# Fitting a minibinder to a viral RNA 2'-phosphotransferase

The surface this binder covers lies on the RNA 2'-phosphotransferase of a Gammabaculovirus. It takes in the strand at the end of the chain, a neighbouring strand and nearby loops, mixing hydrophobic side chains, lysines and exposed backbone.

Target: MSYSVCKNAEMQISRSMCYLLRHDRNFITSSDGFVSIDTLAKKLNISNQQITEIAHRDSKNRYEINNDMIRAVQGHSNRHVDFKMDKVAINYKGIAVHGTFKKHLNSIISHGLKRMSRNHIHLATSKNNARKNANVFIYINIRHCLKDGMIFYFSSNGYILTMGFDGTIPSKYIVKYEFA

Starting binder: MSERYSGNSVSNMSREEKRELARQLLEGGFDASQVKEILSEEERREVIAFLKKDGTPEELAEFLRILDQ

Structure prediction before any mutation:
């Protein structure tokens, strides 16, 4: 099998894996989002080793493996997933920045930054760690958000996650936006 | 008015947008490195110019103090 064919098959498997772990309500049964590697492998009709290798090679670090269990670390839309993450302290000293696209900017300015179909809004701790292909960066006044009672969490791959207020970071918390 | 949409430069912001930016920077609890990541050197000079013209001496002094941290 040529390298090109193996690469395409792996990408399709990774997309299915990401979907099952983030979005399929019937597939994930634990509140912390973990499923056994064996169960995931059977669902995708691949080996446990293929699961582990795909997760290990994932350049965005979207997966966490613990013993024989795997989960997606962010981006869940499955509302019954509730996992333990470290809270961001009210005295957090870093910045929070969201990478996005110009077509979304007007909506974000008008209606705030929404979680949409995900469980959380995703923020990077620097522009360099924001979404790679983003053409707009939105800086959030996270300390003002924290002061007003908005709850933030650290993800295991170094992002900051929040449900906002009712799924939204209101636009009044936007410090500035800039184009890439 | 859509100056926040059109550019990365503070000079493209309306007076009200600059006022709100300055307010958030002064009240946000940022230190110097955070402000320098949010604002380019040119943009920091633009905020200083805005505060000289439309701010109070106390606001200007506080912004300069933050930048010296």
């Amino acid at each position: 099998m040529s390298y090109s064919v193996c690469k395409n098959a792996e990408m399709q498997i990774s997309r299915s894996m990401c979907y099952l772990l983030r979005h399929d309500r019937n597939f994930i049964t634990s509140s912390d989002g973990f499923v056994s590697i064996d169960t995931l492998a059977k669902k995708l009709n691949i080996s446990n080793q293929q699961i582990t290798e795909i997760a290990h090679r994932d350049s965005k670090n979207r997966y966490e493996i613990n013993n024989d269990m795997i989960r997606a670390v962010q981006g869940h839309s499955n509302r019954h997933v509730d996992f333990k993450m470290d809270k961001v302290a009210i005295n957090y000293k870093g910045i929070a920045v969201h990478g996005t696209f110009k077509k979304h900017l007007n909506s974000i300015i008008s209606h705030g930054l929404k979680r949409m179909s995900r469980n959380h809004i995703h923020l990077a701790t620097s522009k360099n760690n924001a979404r790679k292909n983003a053409n707009v960066f939105i800086y959030i006044n996270i300390r003002h958000c924290l002061k007003d009672g908005m709850i933030f969490y650290f993800s295991s791959n170094g992002y900051i996650l929040t449900m906002g207020f009712d799924g939204t970071i209101p636009s009044k918390y936007i410090v500035k936006y800039e184009f890439a | 008015m859509s100056e926040r949409y059109s550019g990365n430069s503070v000079s493209n912001m309306s007076r009200e947008e600059k006022r709100e930016l300055a307010r958030q920077l002064l009240e946000g609890g940022f230190d110097a490195s955070q402000v320098k990541e949010i604002l380019s050197e040119e943009e920091r000079r633009e905020v200083i110019a805005f505060l000289k013209k439309d701010g109070t001496p106390e606001e200007l002094a506080e912004f300069l103090r933050i930048l010296d941290q």

All structures and binding outcomes here come from computation, and none from measurement. Edits are always in the 69-residue binder, and residues numbered 90 or higher belong to the target.

## Step 1

Phenylalanine goes in place of Tyr5, aspartate in place of Asn8, tyrosine in place of Met13 and asparagine in place of Asp31. Tyr5's backbone hydrogen-bonds to target Tyr177, and Asn8 meets Glu178 and Phe179. Met13 grazes Lys176, while Asp31 has no lasting contact. Would these edits strengthen the predicted grip?

Result: Yes, predicted binding strengthens, making this the best design so far. Phe5 nestles against Ile109 and the stretch from Ile174 to Tyr177, and Asp8 lies against Tyr177 and Phe179. Binder Arg4 and Gly7 gain hydrogen bonds. Burying a nonpolar ring plausibly helps, though no edit is isolated.

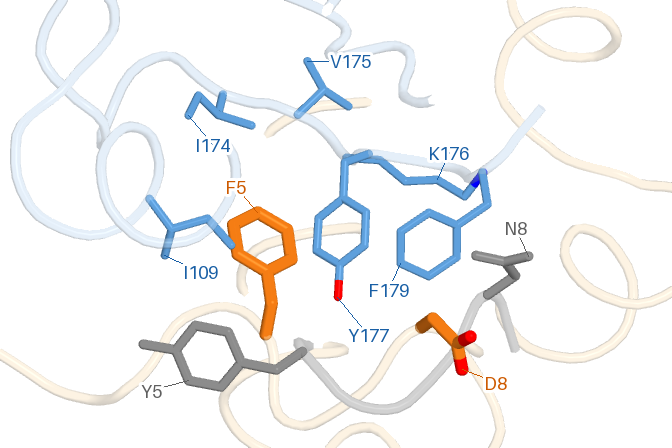
Phenylalanine in place of Tyr5 and aspartate in place of Asn8 near Ile109, Tyr177 and Phe179, with old side chains gray, new ones orange and target residues blue. The close-ups each come from a single predicted structure, whose polar contacts are dashed; the text goes by what most predictions agree on, which may be fewer bonds.

## Step 2

Serine goes in place of Glu37, which sits in the second helix, touches target Ile95 and hydrogen-bonds to Tyr139 and the backbone of Lys127. Is affinity expected to increase?

Result: No, a large decrease is expected, and the binder has no reliable placement. Serine is probably too short to reach Lys127's backbone.

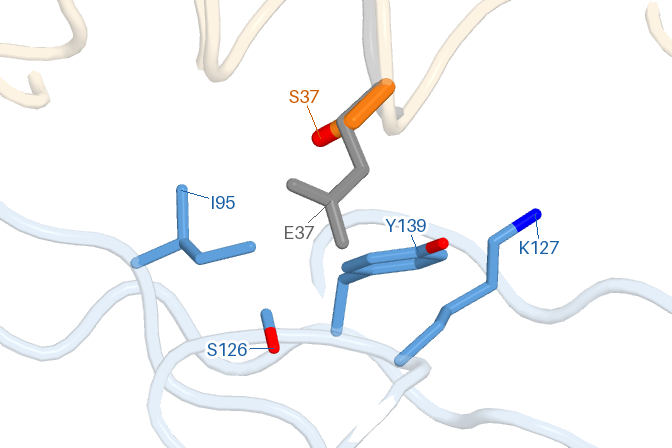
Serine in place of Glu37, overlaid near Ile95 and Lys127.

## Step 3

Glutamine goes in place of Leu25, which brushes target Val175 from the first helix, and phenylalanine in place of Glu37, beside Ile95 and Lys127. Would the modelled binding differ?

Result: Yes, it is much weaker, with no dependable pose. Phenylalanine cannot supply glutamate's side-chain hydrogen bond, though either edit could be responsible.

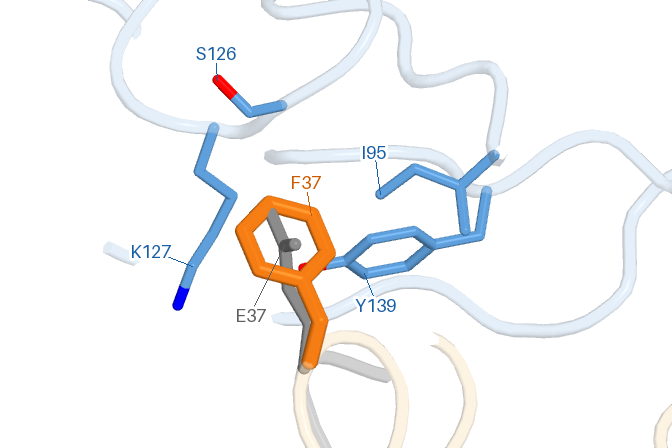
Phenylalanine in place of Glu37, overlaid near Ile95 and Tyr139.

## Step 4

Arginine goes in place of Glu37, reversing the charge beside target Lys127. Is this variant predicted to bind worse than the best design so far?

Result: Yes, far worse, and its position is uncertain. Length alone seems insufficient: a backbone NH would need an acceptor, and arginine offers donors.

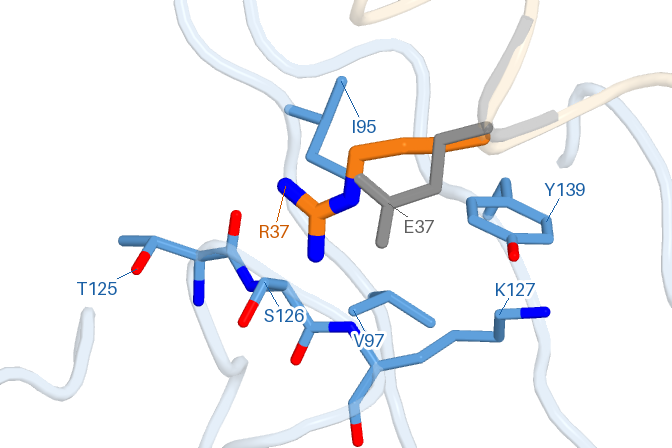
Arginine in place of Glu37, overlaid near Ser126 and Lys127.

## Step 5

Valine goes in place of Phe5, serine in place of Gly7, and tyrosine in place of both Gly28 and Gly29. Phe5 sits against target Ile109 and the final strand, Gly7 bonds to Tyr177, and the other glycines skim Arg143. Would the predicted grip tighten?

Result: No, it weakens sharply, leaving no trustworthy pose. Valine may underfill the ring's site, and replacing glycines may strain the backbone.

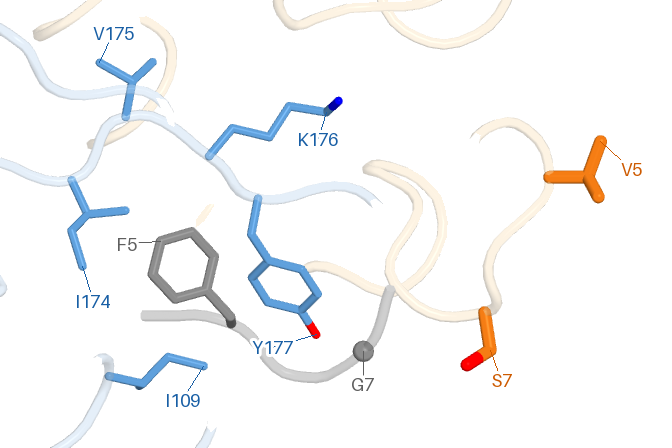
Valine in place of Phe5 and serine in place of Gly7, overlaid near Ile109 and Tyr177.

## Step 6

Glutamine goes in place of Arg4, methionine in place of Arg23, aspartate in place of Glu37 and methionine in place of Leu39. Arg4 bonds to the target backbone at Ser171 and Ile174, and Glu37 at Lys127. Arg23 grazes His144, and Leu39 leans on Lys176. Is higher affinity expected?

Result: No, a steep drop is expected, without a clear binding mode. Aspartate keeps the charge but may lack the reach, although the other edits cloud that reading.

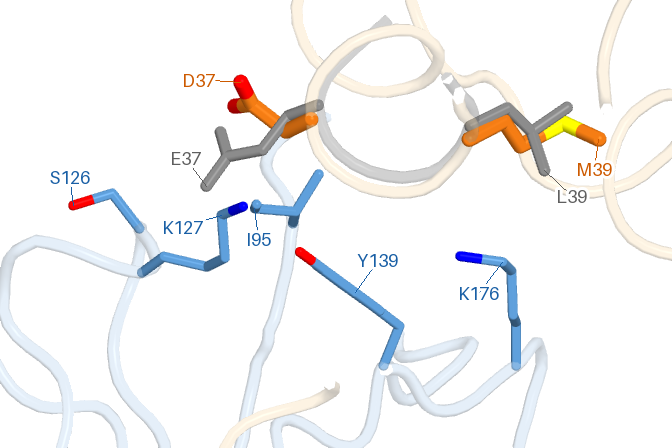
Aspartate in place of Glu37 and methionine in place of Leu39, overlaid near Lys127 and Lys176.

## Step 7

Aspartate goes in place of Phe5, which rests against target Ile109 and Val175, and lysine in place of Glu27, which skims Arg143. Would predicted binding change?

Result: Yes, it becomes much weaker, and the placement is doubtful. A charge in a hydrophobic site is the likelier cause, but lysine may also repel Arg143.

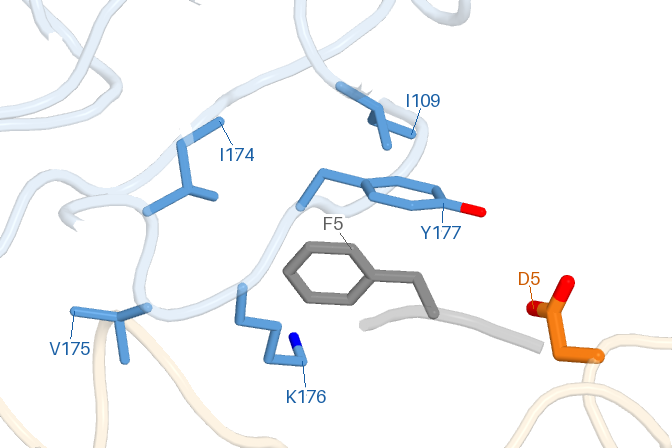
Aspartate in place of Phe5, overlaid near Ile109 and Val175.

## Step 8

Glycine goes in place of Asp8, glutamate in place of Gln24, serine in place of Glu37 and methionine in place of Ile38. Asp8 touches target Tyr177 and Phe179, Gln24 bonds to Asn141 and Lys172, Glu37 bonds to Lys127, and Ile38 contacts Ile95, Tyr139 and Lys176. Is the modelled binding worse?

Result: Yes, much worse, with no credible pose. Ser37 does this alone in step 2, so we learn little about the others.

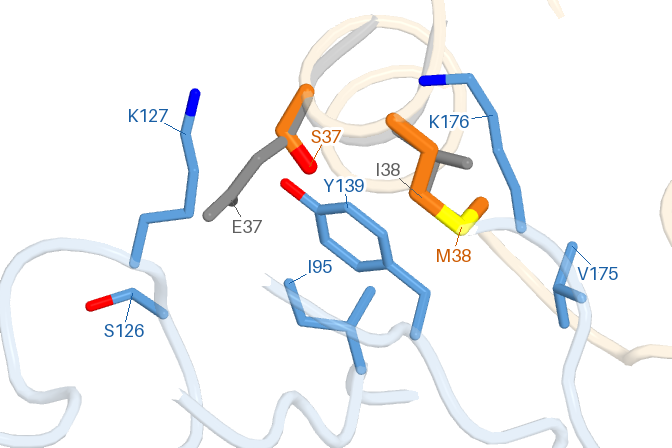
Methionine in place of Ile38 and serine in place of Glu37, overlaid near Ile95 and Tyr139.

## Step 9

Alanine goes in place of both Arg4 and Gly7, phenylalanine in place of Val10 and asparagine in place of Leu39. Arg4 bonds to target Ser171 and Ile174, and Gly7 to Tyr177. Val10 brushes Lys176, which Leu39 contacts more fully. Would the computed grip strengthen?

Result: No, it weakens greatly, and the pose is unresolved. Losing arginine's hydrogen bonds and leucine's packing could both contribute.

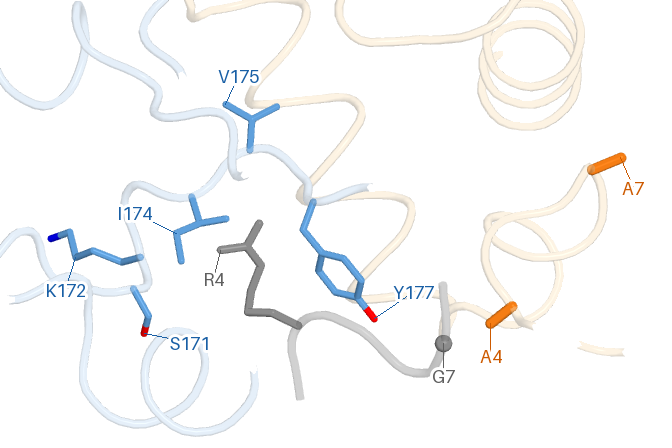
Alanine in place of Arg4 and Gly7, overlaid near Ser171, Ile174 and Tyr177.

## Step 10

Isoleucine goes in place of Leu21, alanine in place of Gln24, tyrosine in place of Phe30 and lysine in place of Glu37. Leu21 grazes target Val175, Gln24 bonds to Asn141 and Lys172, and Phe30 and Glu37 touch Ile95. Is an affinity gain expected?

Result: No, a large loss is expected, with no convincing placement. Removing the hydrogen-bonding groups of both Gln24 and Glu37 is a plausible cause.

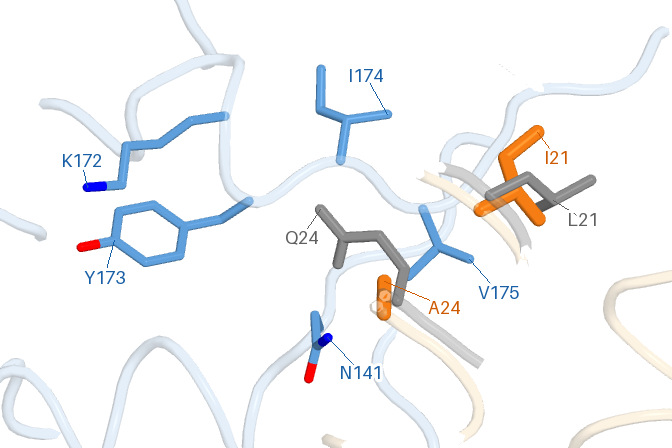
Alanine in place of Gln24 and isoleucine in place of Leu21, overlaid near Asn141 and Val175.

## Step 11

Threonine goes in place of Val10, isoleucine in place of Leu21, valine in place of Arg23 and leucine in place of Phe30. Phe30 rests on target Ile95, while the others only skim Lys176, Val175 and His144 respectively. Would the modelled binding differ?

Result: Yes, it is far weaker, and the pose is unreliable. The lost ring may matter, or beta-branched residues may unsettle the first helix.

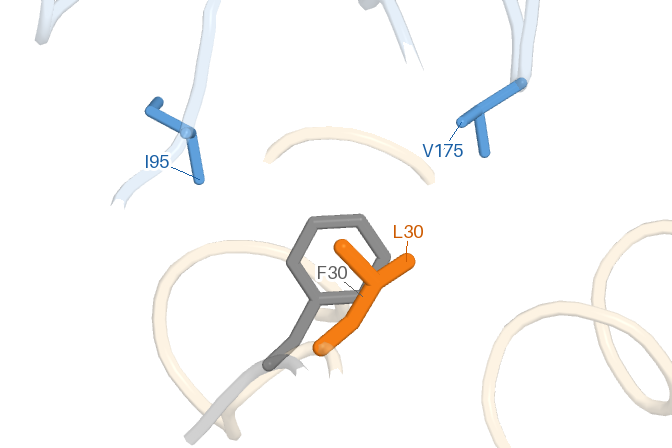
Leucine in place of Phe30, overlaid near Ile95 and Val175.

## Step 12

Lysine goes in place of Arg23, which brushes target His144, and aspartate in place of Glu43, which forms a salt bridge from the third helix to Lys176. Is this variant predicted to bind worse?

Result: No, it is predicted to bind better, and becomes the best design so far. Asp43 keeps the salt bridge, while Lys23 has no lasting contact. Lys176 trades its hydrogen bond with binder Ile38's backbone for one with Asp8's. The shorter acid may reposition that lysine, but neither edit is tested alone.

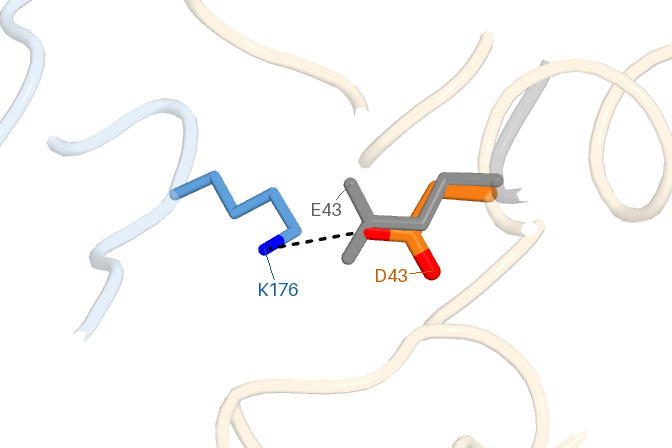
Aspartate in place of Glu43, beside Lys176.

## Step 13

Alanine goes in place of Gln34, which faces target Gly94 and Ile95 from the second helix. Would this strengthen the predicted grip?

Result: Yes, greatly, giving a new best design so far. Ala34 keeps those contacts, binder Phe30 now meets Asn141 and Val175, and Asp8 reaches Glu178. A small, helix-favoring residue probably lets the surfaces settle together.

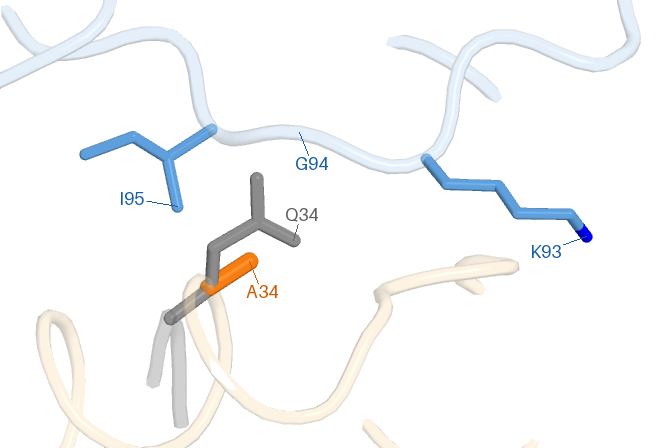
Alanine in place of Gln34, beside Lys93, Gly94 and Ile95.

## Step 14

Tyrosine goes in place of Phe5, methionine in place of Tyr13, glycine in place of Ala34 and isoleucine in place of Glu37. Phe5 contacts target Ile109 and the final strand, Tyr13 grazes Lys176, Ala34 touches Gly94 and Ile95, and Glu37 bonds to Lys127. Is affinity expected to rise?

Result: No, a large fall is expected, with no secure pose. Losing Glu37 may suffice, though glycine could also loosen the helix.

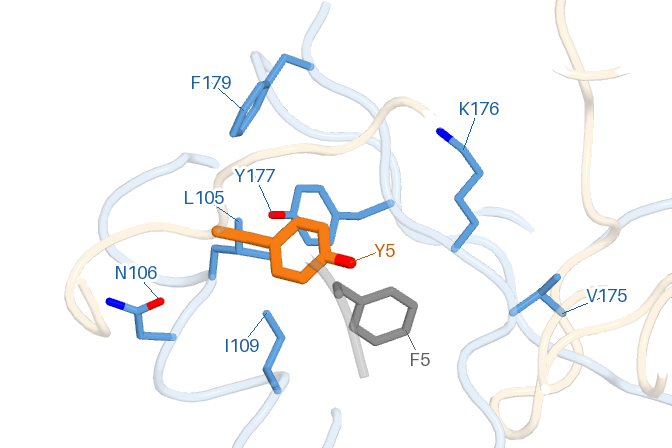
Tyrosine in place of Phe5, overlaid near Ile109 and Tyr177.

## Step 15

Tyrosine goes in place of Ile38, which sits among target Ile95, Tyr139 and Lys176. Would predicted binding change?

Result: Yes, it is much weaker, and the placement is uncertain. The space probably cannot hold a bulky ring.

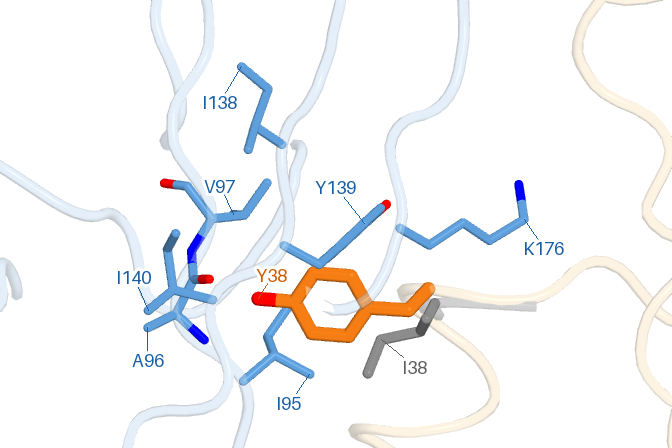
Tyrosine in place of Ile38, overlaid near Ile95, Tyr139 and Lys176.

## Step 16

Alanine goes in place of Val10, a loop residue that only brushes target Lys176. Is the computed binding worse?

Result: Yes, far worse, with no dependable pose. So light a contact does not explain this, though valine may support the binder's own loop.

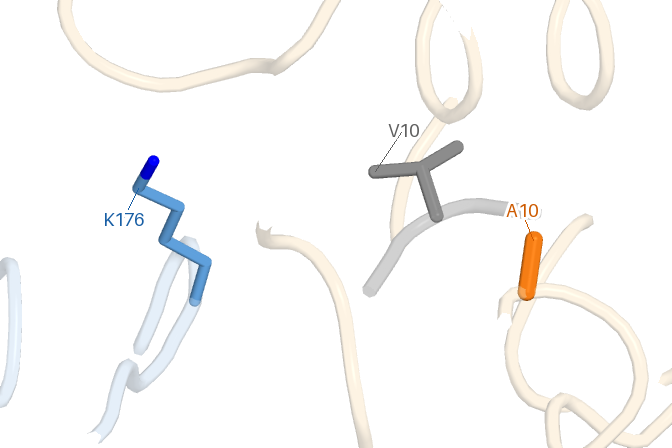
Alanine in place of Val10, near Lys176.

## Step 17

Serine goes in place of Arg4, asparagine in place of Asp8, methionine in place of Phe30 and valine in place of Ala34. Arg4 bonds to target Ile174, and Asp8 runs along Lys176 to Phe179. Phe30 meets Asn141 and Val175, and Ala34 touches Gly94 and Ile95. Would the modelled grip tighten?

Result: No, it weakens greatly. Asn8 and Val34 keep most of the old contacts, but Ser4 lets go and Met30 loses Asn141. The unedited Phe5 slips off Ile109, Ile174 and Val175, which suggests that Arg4 helps seat it, though the edits cannot be separated.

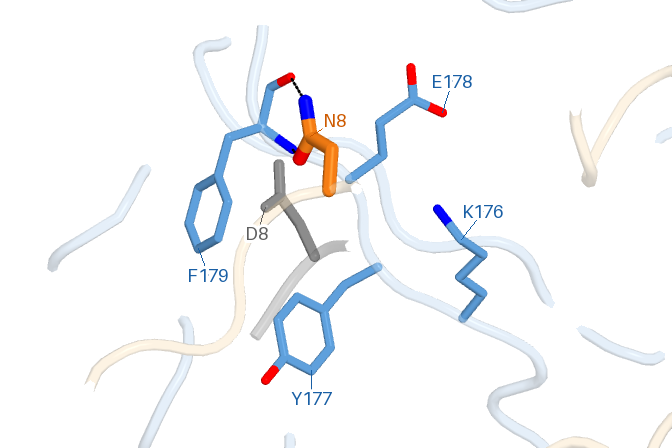
Asparagine in place of Asp8, beside Lys176, Tyr177, Glu178 and Phe179.

## Step 18

Lysine goes in place of Arg4, leucine in place of Gln24, methionine in place of Gly29 and histidine in place of Glu37. Arg4 bonds to target Ile174, Gln24 to Asn141 and Lys172, and Glu37 to Lys127, while Gly29 skims Tyr92, Lys93 and Arg143. Is an increase in affinity expected?

Result: No, a large decrease is expected, without a reliable pose. Disturbing several polar anchors at once is the likely reason.

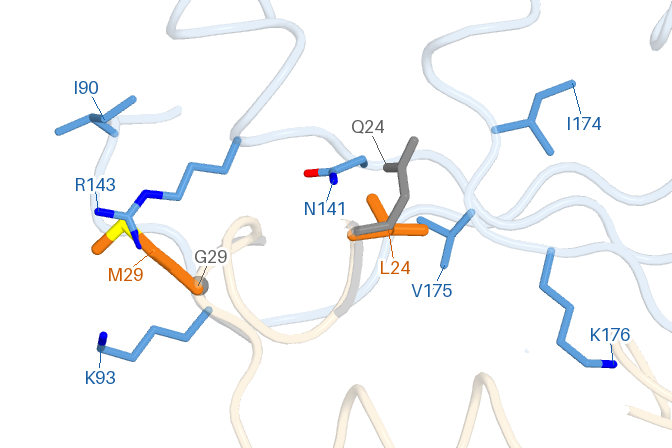
Leucine in place of Gln24 and methionine in place of Gly29, overlaid near Asn141 and Arg143.

## What this target wants

The best design overall comes from step 13 and carries the edits of steps 1, 12 and 13. It is predicted to bind far better than the start, with a confidently modelled interface.

Final binder: MSERFSGDSVSNYSREEKRELAKQLLEGGFNASAVKEILSEEDRREVIAFLKKDGTPEELAEFLRILDQ

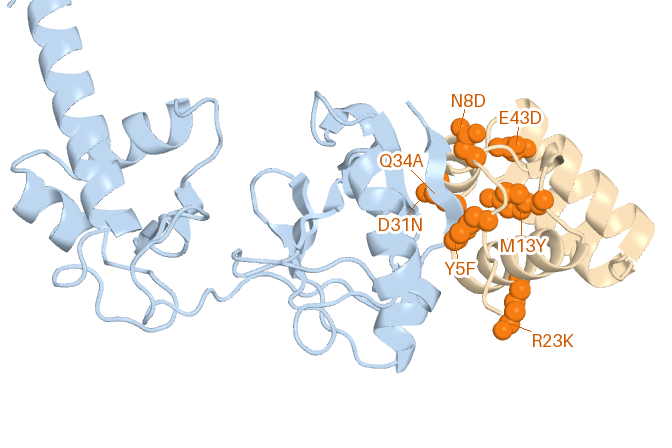
The final complex, with the target pale blue, the binder pale orange and side chains that differ from the start as orange spheres.

Along the target's last strand, the predictions favor a nonpolar ring at binder position 5, flanked by hydrogen bonds from Arg4, Gly7 and Asp8. Gln24 supplies an amide for target Asn141 and Lys172, Phe30 covers Val175, and Leu39 and an acid at 43 attend Lys176. These preferences rest on combined edits, so they are tentative.

Single edits give firmer evidence. Facing target Ile95, the predictions favor a small alanine at 34, a branched isoleucine at 38 and glutamate at 37, whose length and hydrogen bonding seem to suit Lys127's backbone. They argue against replacing Glu37, putting a bulky ring at 38, or trimming Val10 just because it hardly meets the target.